# Changes to a nanobody directed against the membrane-bound inhibitor of C-type lysozyme

The target was the membrane-bound inhibitor of C-type lysozyme from Phyllobacteriaceae.

Target sequence: MRIVAATAFAVSLGFAAQAAEITIDMPDEVEIERTDAAYQCGEFELAVQYINAGSVSLAVFTVEDETVVASNVIAASGAKYAGGRYVLWSQGSDADLYDLMKGEDAEPVSCSEKS

Starting nanobody, numbered sequentially along the chain: QVQLQESGGGLVQAGGSLRLSCAASAAISRSTLMGWYRQAPGKERAAAAAATYGGTTYAADSVKGRFTISRDNAKNTVYLQMNSLKPEDTAVYYCAALNGVNLEDSYWGQGTQVTVSS

Computed backbone of the complex, before any changes:
């Protein structure tokens, strides 16, 4: 399973920059499922890649040029993904994005799935 | 119950330095964001700097380059080195350990006053 953070560069000399990557070895029999969602989160858009591979459940997204890999954690409802500074909590086609730099009691940004 | 104990605040002239320390009374979850939030008179509380257990650090734009956060996980302690202090850095500085996995398992210190005179 590979999670790739891509940075696009303008190449004026015919050379392209390579993206950094993280590689996680999974057993050969494990199937990897990827589902993309695009959200409108107030004034910005959030693209989320949901990855399921056996018992692994991740949400991968970028906020303000920071790539976040958030792990699914136990929640009373919906799907809660925690990753460092951020919590993404999805329910149906909606999600709330929490930013712990604002404090744990700050209002999340409400996100609605596009399409 | 985890308690956060702050130290290192005080009065300092502009351009000076202070070092804040915050120790947790017991081990805290590895999922916590531990750091410093500040509240100036008449303003909302705002993040100054914070660190994840894994060592990723964040700082508000207003303090980048002047404040350096470090976290010692073995001691359950976070430090804030504040250099080149300005009068607008005057605030009560609160230590916090914020748990993204379980938000109600978050803790705050009592706050320490930092006053920067011109």
């Amino acid at each position: 399973m590979r999670i790739v953070a891509a940075t696009a560069f303008a190449v004026s000399l015919g050379f392209a920059a390579q993206a950094a990557e993280i590689t996680i070895d999974m057993p050969d029999e494990v199937e990897i499922e990827r589902t993309d969602a695009a959200y409108q989160c107030g004034e910005f858009e959030l693209a989320v890649q949901y990855i399921n591979a056996g018992s692994v459940s991740l949400a991968v997204f970028t906020v303000e040029d920071e790539t976040v890999v958030a792990s699914n954690v136990i929640a009373a409802s919906g799907a809660k993904y925690a990753g460092g500074r951020y919590v993404l909590w999805s329910q149906g086609s909606d999600a709330d994005l929490y930013d712990l730099m604002k404090g744990e009691d700050a209002e999340p940004v409400s996100c609605s799935e596009k399409s | 119950q985890v308690q956060l104990q702050e130290s290192g605040g005080g009065l300092v002239q502009a351009g000076g330095s202070l070092r804040l320390s915050c120790a947790a009374s017991a081990a805290i979850s590895r999922s916590t964001l531990m750091g410093w939030y500040r509240q100036a008179p008449g303003k909302e509380r705002a993040a100054a700097a914070a660190a994840t257990y894994g060592g990723t650090t964040y700082a508000a734009d207003s303090v980048k380059g002047r404040f350096t956060i470090s976290r010692d996980n073995a001691k359950n302690t976070v430090y804030l080195q504040m250099n080149s202090l300005k009068p607008e850095d005057t605030a009560v500085y609160y230590c916090a350990a914020l748990n993204g996995v379980n938000l109600e398992d978050s803790y705050w210190g009592q706050g320490t006053q930092v006053t920067v005179s011109s």

All structures and effects on binding described here were computed, and none was measured experimentally.

## CDR3 beside target residues L100 to E104

Round 1 introduced S106K in CDR3, where the serine had rested against target E104. The modelled interaction got weaker, and the starting design remained the template, the best design so far and the basis for the next change. The lysine formed a hydrogen bond to the backbone of E104, but among other shifts, binder Y37, L98 and L103 lost their packing against target M101, G103 and E104, respectively. These disturbances may have outweighed any benefit of a positive charge near the glutamate.

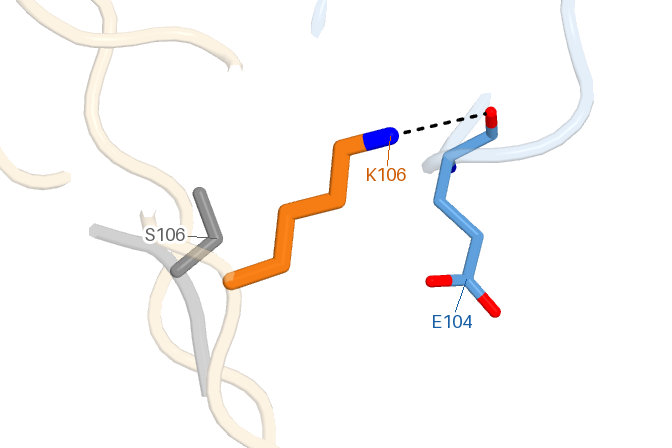
S106K beside target E104, with the old side chain in gray, the new one in orange and the target in blue. Only one of the repeated predictions is pictured each time, with dashes for its possible hydrogen bonds; a bond that most other predictions lack is treated as absent in the text.

In round 2, L98F replaced a CDR3 leucine that lay against target L100 and G103. The predicted loss was large. The nanobody could no longer be placed reliably on the target, so no new contacts could be read. A rigid ring may fit poorly where a branched aliphatic side chain had sat, although both are hydrophobic.

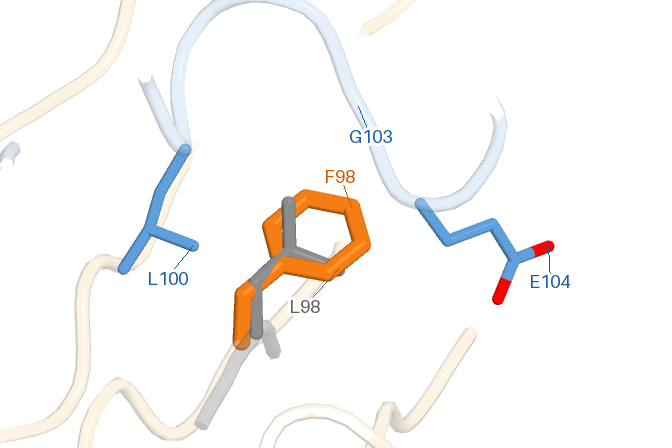
L98F with target L100, G103 and E104.

## CDR2 against target E66, R85 and M101

Round 3 tested Y58W in CDR2. The tyrosine had formed a hydrogen bond with target E66 and packed against E66, R85 and M101. The calculation strongly disfavored the change and yielded no dependable binding geometry. Tryptophan is aromatic too, but its larger ring and lack of a hydroxyl probably could not reproduce this mixture of polar and nonpolar contacts.

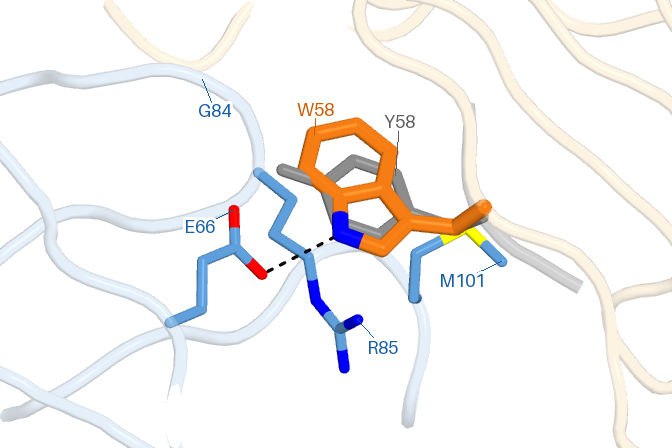
Y58W with target E66, G84, R85 and M101.

Y58E, in round 4, put an acidic side chain in place of the same tyrosine between target E66, R85 and M101. This variant was predicted to bind far worse, and its position on the target was uncertain. Although glutamate could in principle pair with R85, it removed the ring and may have been repelled by E66. The template kept Y58.

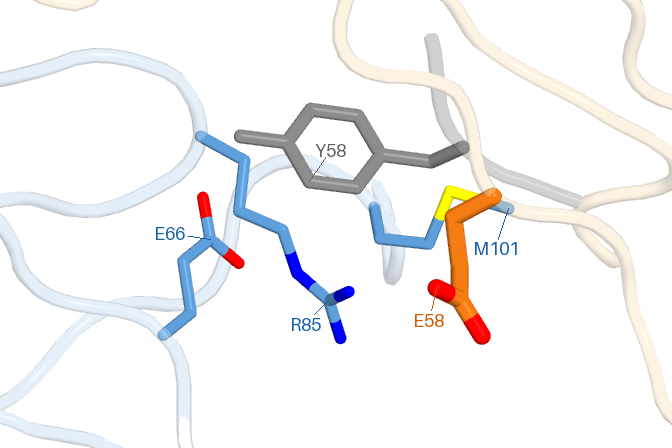
Y58E with target E66, R85 and M101.

## CDR3 between target K80 and E104

Round 5 returned to the binder leucine touching target L100 and G103, with L98H. The modelled interaction became much weaker, and no trustworthy complex emerged. Histidine is flat and fairly polar, and was presumably a poor partner for the aliphatic side chain of target L100.

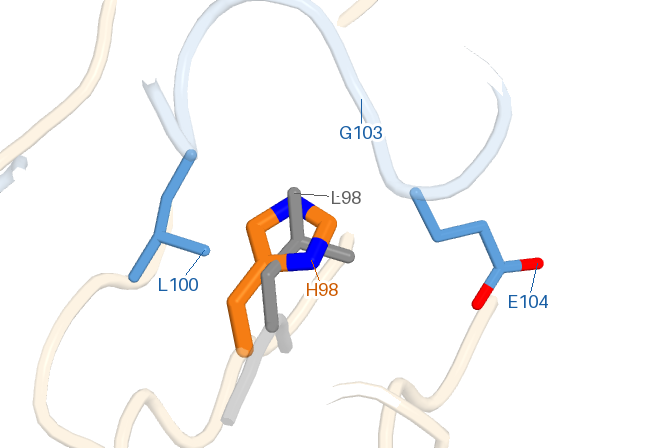
L98H with target L100, G103 and E104.

In round 6, L98S shortened the side chain that met target L100 and G103. A large predicted loss followed, again without a reliable structure. Serine probably left the space unfilled, which suggested that excess bulk was not the only way to spoil this contact.

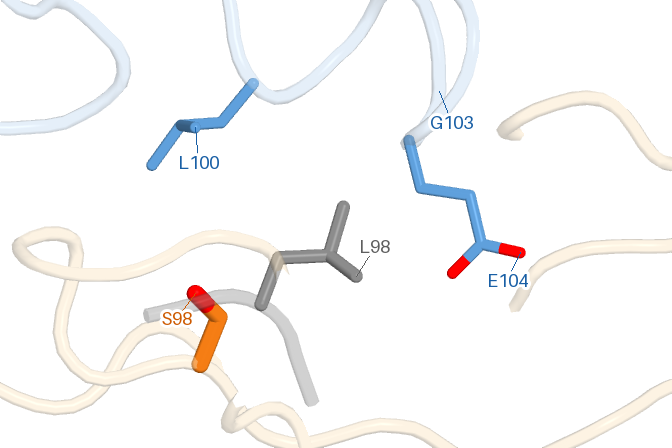
L98S with target L100, G103 and E104.

Round 7 made the change V101A further along CDR3. The valine had touched target V73, while its backbone formed a hydrogen bond with target K80. The variant was predicted to bind better and became the template. Alanine preserved the backbone bond but did not pack against V73 in this model. No added contact explained the gain, although a smaller, unbranched residue may have let the loop settle more easily.

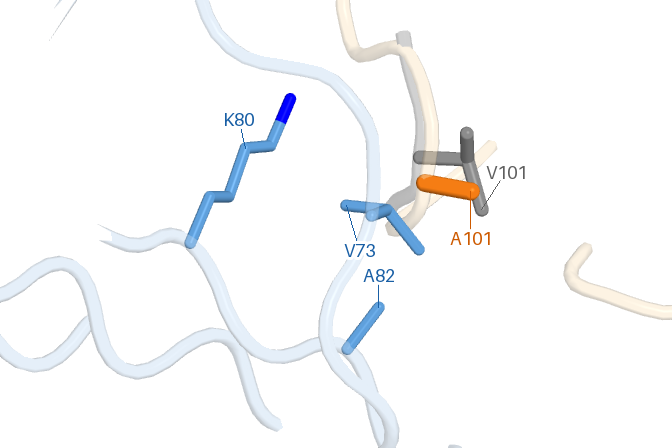
V101A with target V73, K80 and A82.

The neighboring binder asparagine, which only grazed target K80, was replaced in round 8 by N102D. Predicted binding was essentially unchanged, and the change was not carried forward. The aspartate was just as peripheral, so its negative charge apparently gained little from the nearby lysine.

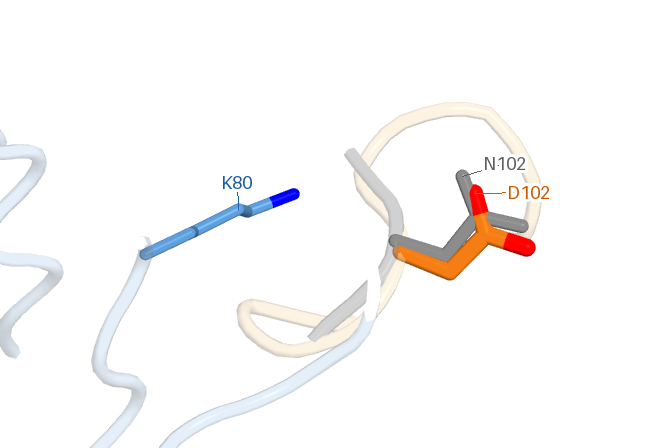
N102D with target K80.

Round 9 repeated L98F on the template containing A101, in which the leucine still contacted target L100 and G103. Once more the calculation strongly disfavored it, leaving the binding mode unresolved. Trimming binder position 101 had apparently done nothing to accommodate a ring at position 98.

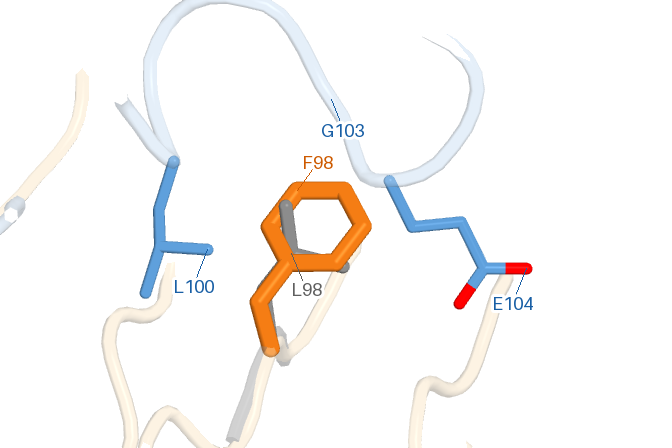
L98F on the A101 template, with target L100, G103 and E104.

In round 10, L98K placed a long, charged side chain at the leucine's site against target L100 and G103. The modelled interaction got far weaker. The lysine merely brushed target L100, K102, G103 and E104. Elsewhere, binder L33 lost contact with target M101, binder L103 shifted from target E104 to Y98, and binder W108 gained packing against E104. Proximity to an acidic residue seemed a poor substitute for the snug nonpolar fit of leucine.

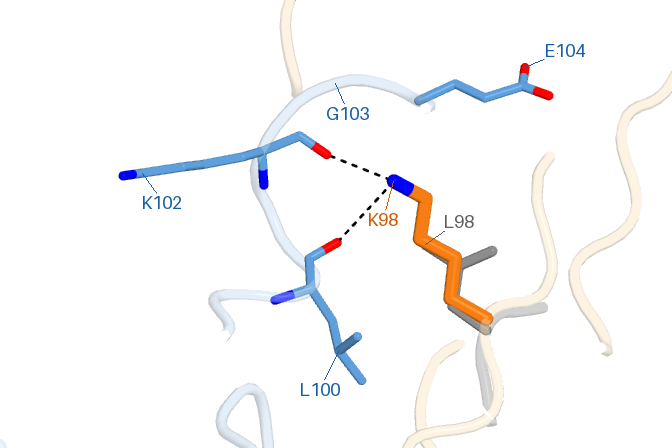
L98K with target L100, K102, G103 and E104.

Round 11 examined G100A, at a CDR3 glycine in marginal contact with target K80, A82, V87 and L100. The result was a predicted gain, and A100 joined A101 in the template. The alanine's contacts stayed light but extended to target G84 and Y86, while binder L33 ceased to pack against target M101. The methyl group may have occupied a little spare room or restrained the loop, though the contacts did not establish a cause.

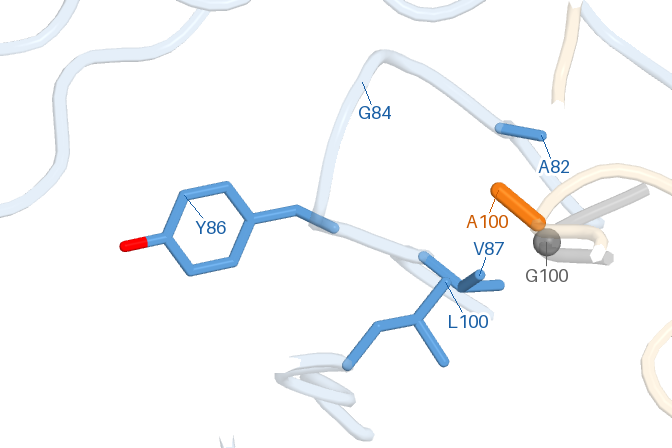
G100A with target A82, G84, Y86, V87 and L100.

With S106G, round 12 removed the binder side chain lying against target E104. The design was predicted to bind much worse. Glycine scarcely reached E104, and although some contacts appeared elsewhere, binder Y37 lost its packing against target M101 and binder L103 against E104. Both losses had also accompanied S106K, suggesting that serine helped to hold the surrounding residues in place.

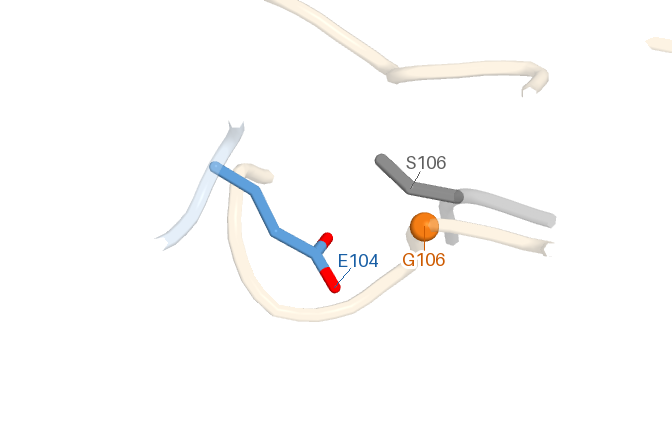
S106G with target E104.

Round 13 introduced L98W at the binder's contact with target L100 and G103. It was heavily disfavored by the calculation, and no credible arrangement of the two proteins was obtained. The indole was probably too large. Since smaller, aromatic and charged replacements had all brought predicted losses, the site appeared to depend on both the shape and the hydrophobicity of leucine.

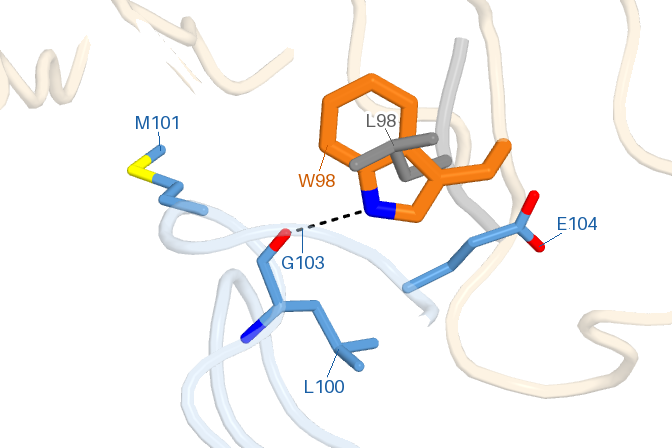
L98W with target L100, M101, G103 and E104.

In round 14, L103F replaced another CDR3 leucine, which in the current template packed against target E104. The modelled interaction got stronger, and the change was carried forward. Phenylalanine retained the contact with E104 and also reached target V87, Y98 and L100. The backbone hydrogen bond from binder A101 to target K80, which came and went between models, was present again. The broader ring probably covered a hydrophobic patch that leucine had only partly engaged.

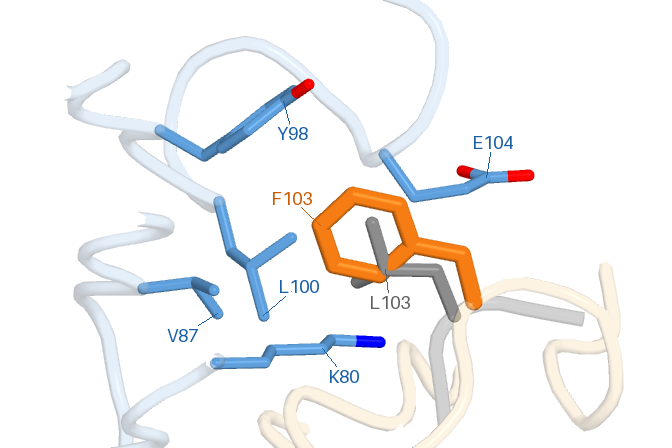
L103F with target K80, V87, Y98, L100 and E104.

## CDR1 against target L100

Round 15 tested L33D in CDR1, where the leucine had been in contact with target L100. The predicted loss was large, and the complex was too uncertain for its contacts to be interpreted. Aspartate would remove a leucine-to-leucine contact and set a charge against a nonpolar surface, a likely penalty because charged groups are costly to strip of water.

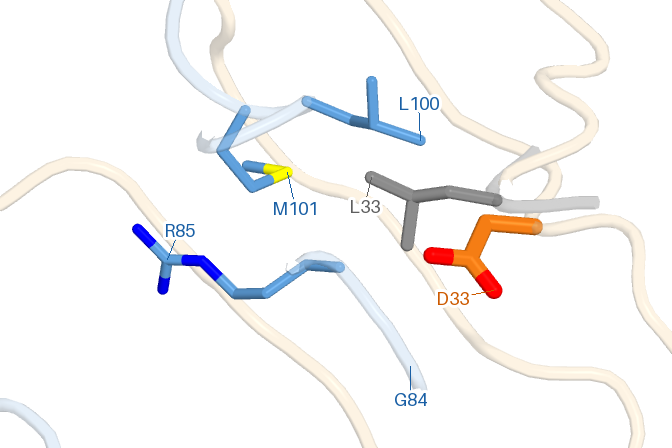
L33D with target G84, R85, L100 and M101.

## CDR3 near target E104 and the segment from K80 to V87

In round 16, S106T added a methyl group to the binder serine adjoining target E104. The modelled interaction became far weaker. Threonine still packed against E104 and binder L33 gained a contact with target R85, but the hydrogen bond from binder framework residue W108 to E104 disappeared. The branched side chain may have displaced the glutamate, consistent with a role for serine in organizing nearby contacts.

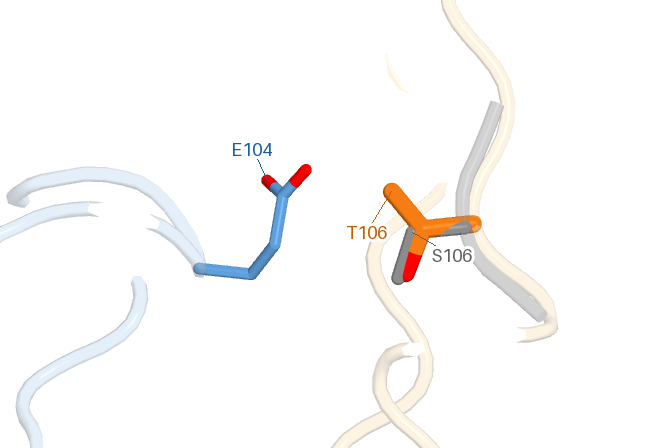
S106T with target E104.

Round 17 applied the reversion A100G to the binder alanine that lightly touched target K80, A82, G84, V87 and L100. The calculation showed no clear preference, so the template kept alanine. Glycine made a backbone hydrogen bond to K80, and binder L33 regained target M101, while binder F103 lost its packing against target L100. These effects may have cancelled, and the earlier advantage of alanine may have mattered less once F103 was present.

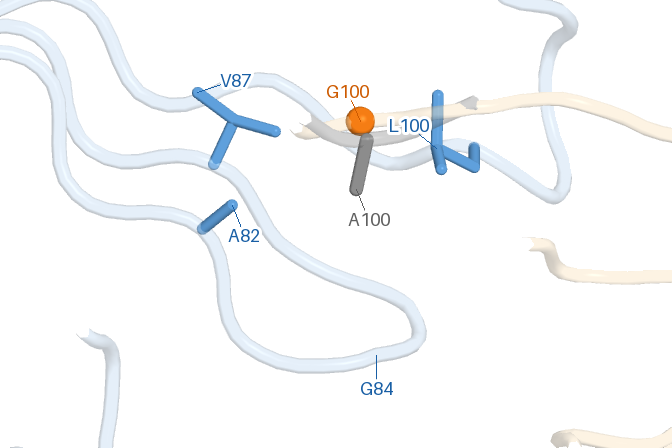
A100G with target A82, G84, V87 and L100.

A100T, in round 18, enlarged the same binder alanine, loosely bordered by target K80, A82, G84, V87 and L100. This variant was predicted to bind far worse and was not retained. Threonine packed against target R85 and L100, and binder L33 gained contacts with target R85 and M101, so the contacts did not explain the loss. A branched, polar side chain may have strained the loop or buried a hydroxyl without a partner.

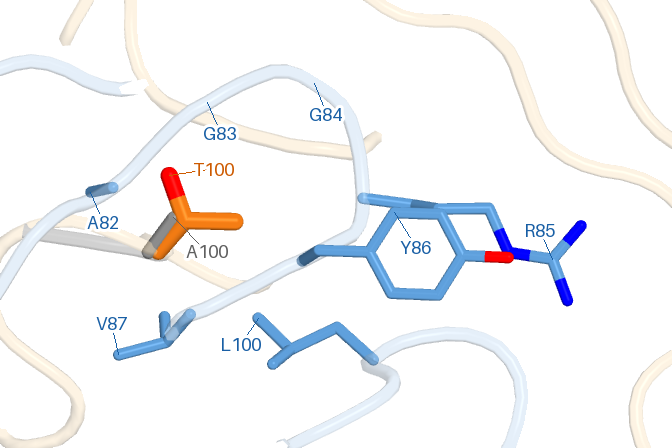
A100T with target A82, G83, G84, R85, Y86, V87 and L100.

## The interface as a whole

The best design carried G100A/V101A/L103F. It was predicted to bind far better than the starting nanobody, and its interface was modelled with confidence.

Final sequence: QVQLQESGGGLVQAGGSLRLSCAASAAISRSTLMGWYRQAPGKERAAAAAATYGGTTYAADSVKGRFTISRDNAKNTVYLQMNSLKPEDTAVYYCAALNAANFEDSYWGQGTQVTVSS

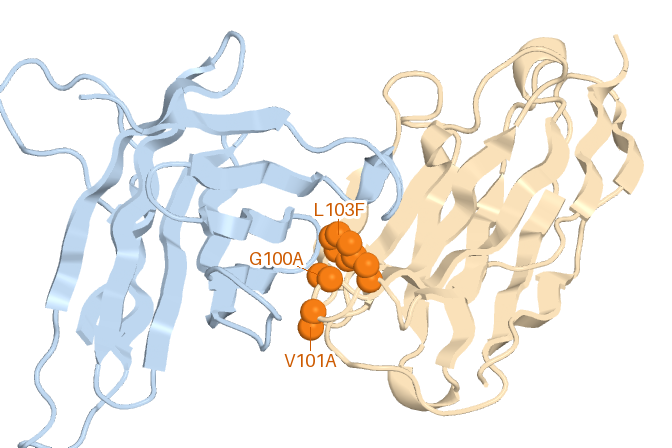
The final complex, with the target in pale blue, the binder in pale orange and the side chains of G100A/V101A/L103F as orange spheres.

The predictions favored a binder that surrounded target L100 with well-fitted hydrophobic side chains: leucine at binder positions 33 and 98, and phenylalanine at 103, which extended to target V87, Y98 and E104. They also favored tyrosine at binder position 58, combining a hydrogen bond to target E66 with packing against R85 and M101, and serine at 106 beside target E104. In the binder framework, Y37 bonded to the backbone of target L100, Y37 and A47 lay against target M101, and W108 bonded to target E104, although these positions were never varied.

Where CDR3 passed target K80, the predictions favored small residues, namely alanine at binder position 101 and alanine or, alongside F103, glycine at 100. Position 102 accepted asparagine or aspartate. The changes to avoid, according to the calculation, were aspartate at 33, tryptophan or glutamate at 58, aromatic, polar or charged residues at 98, threonine at 100, and lysine, glycine or threonine at 106.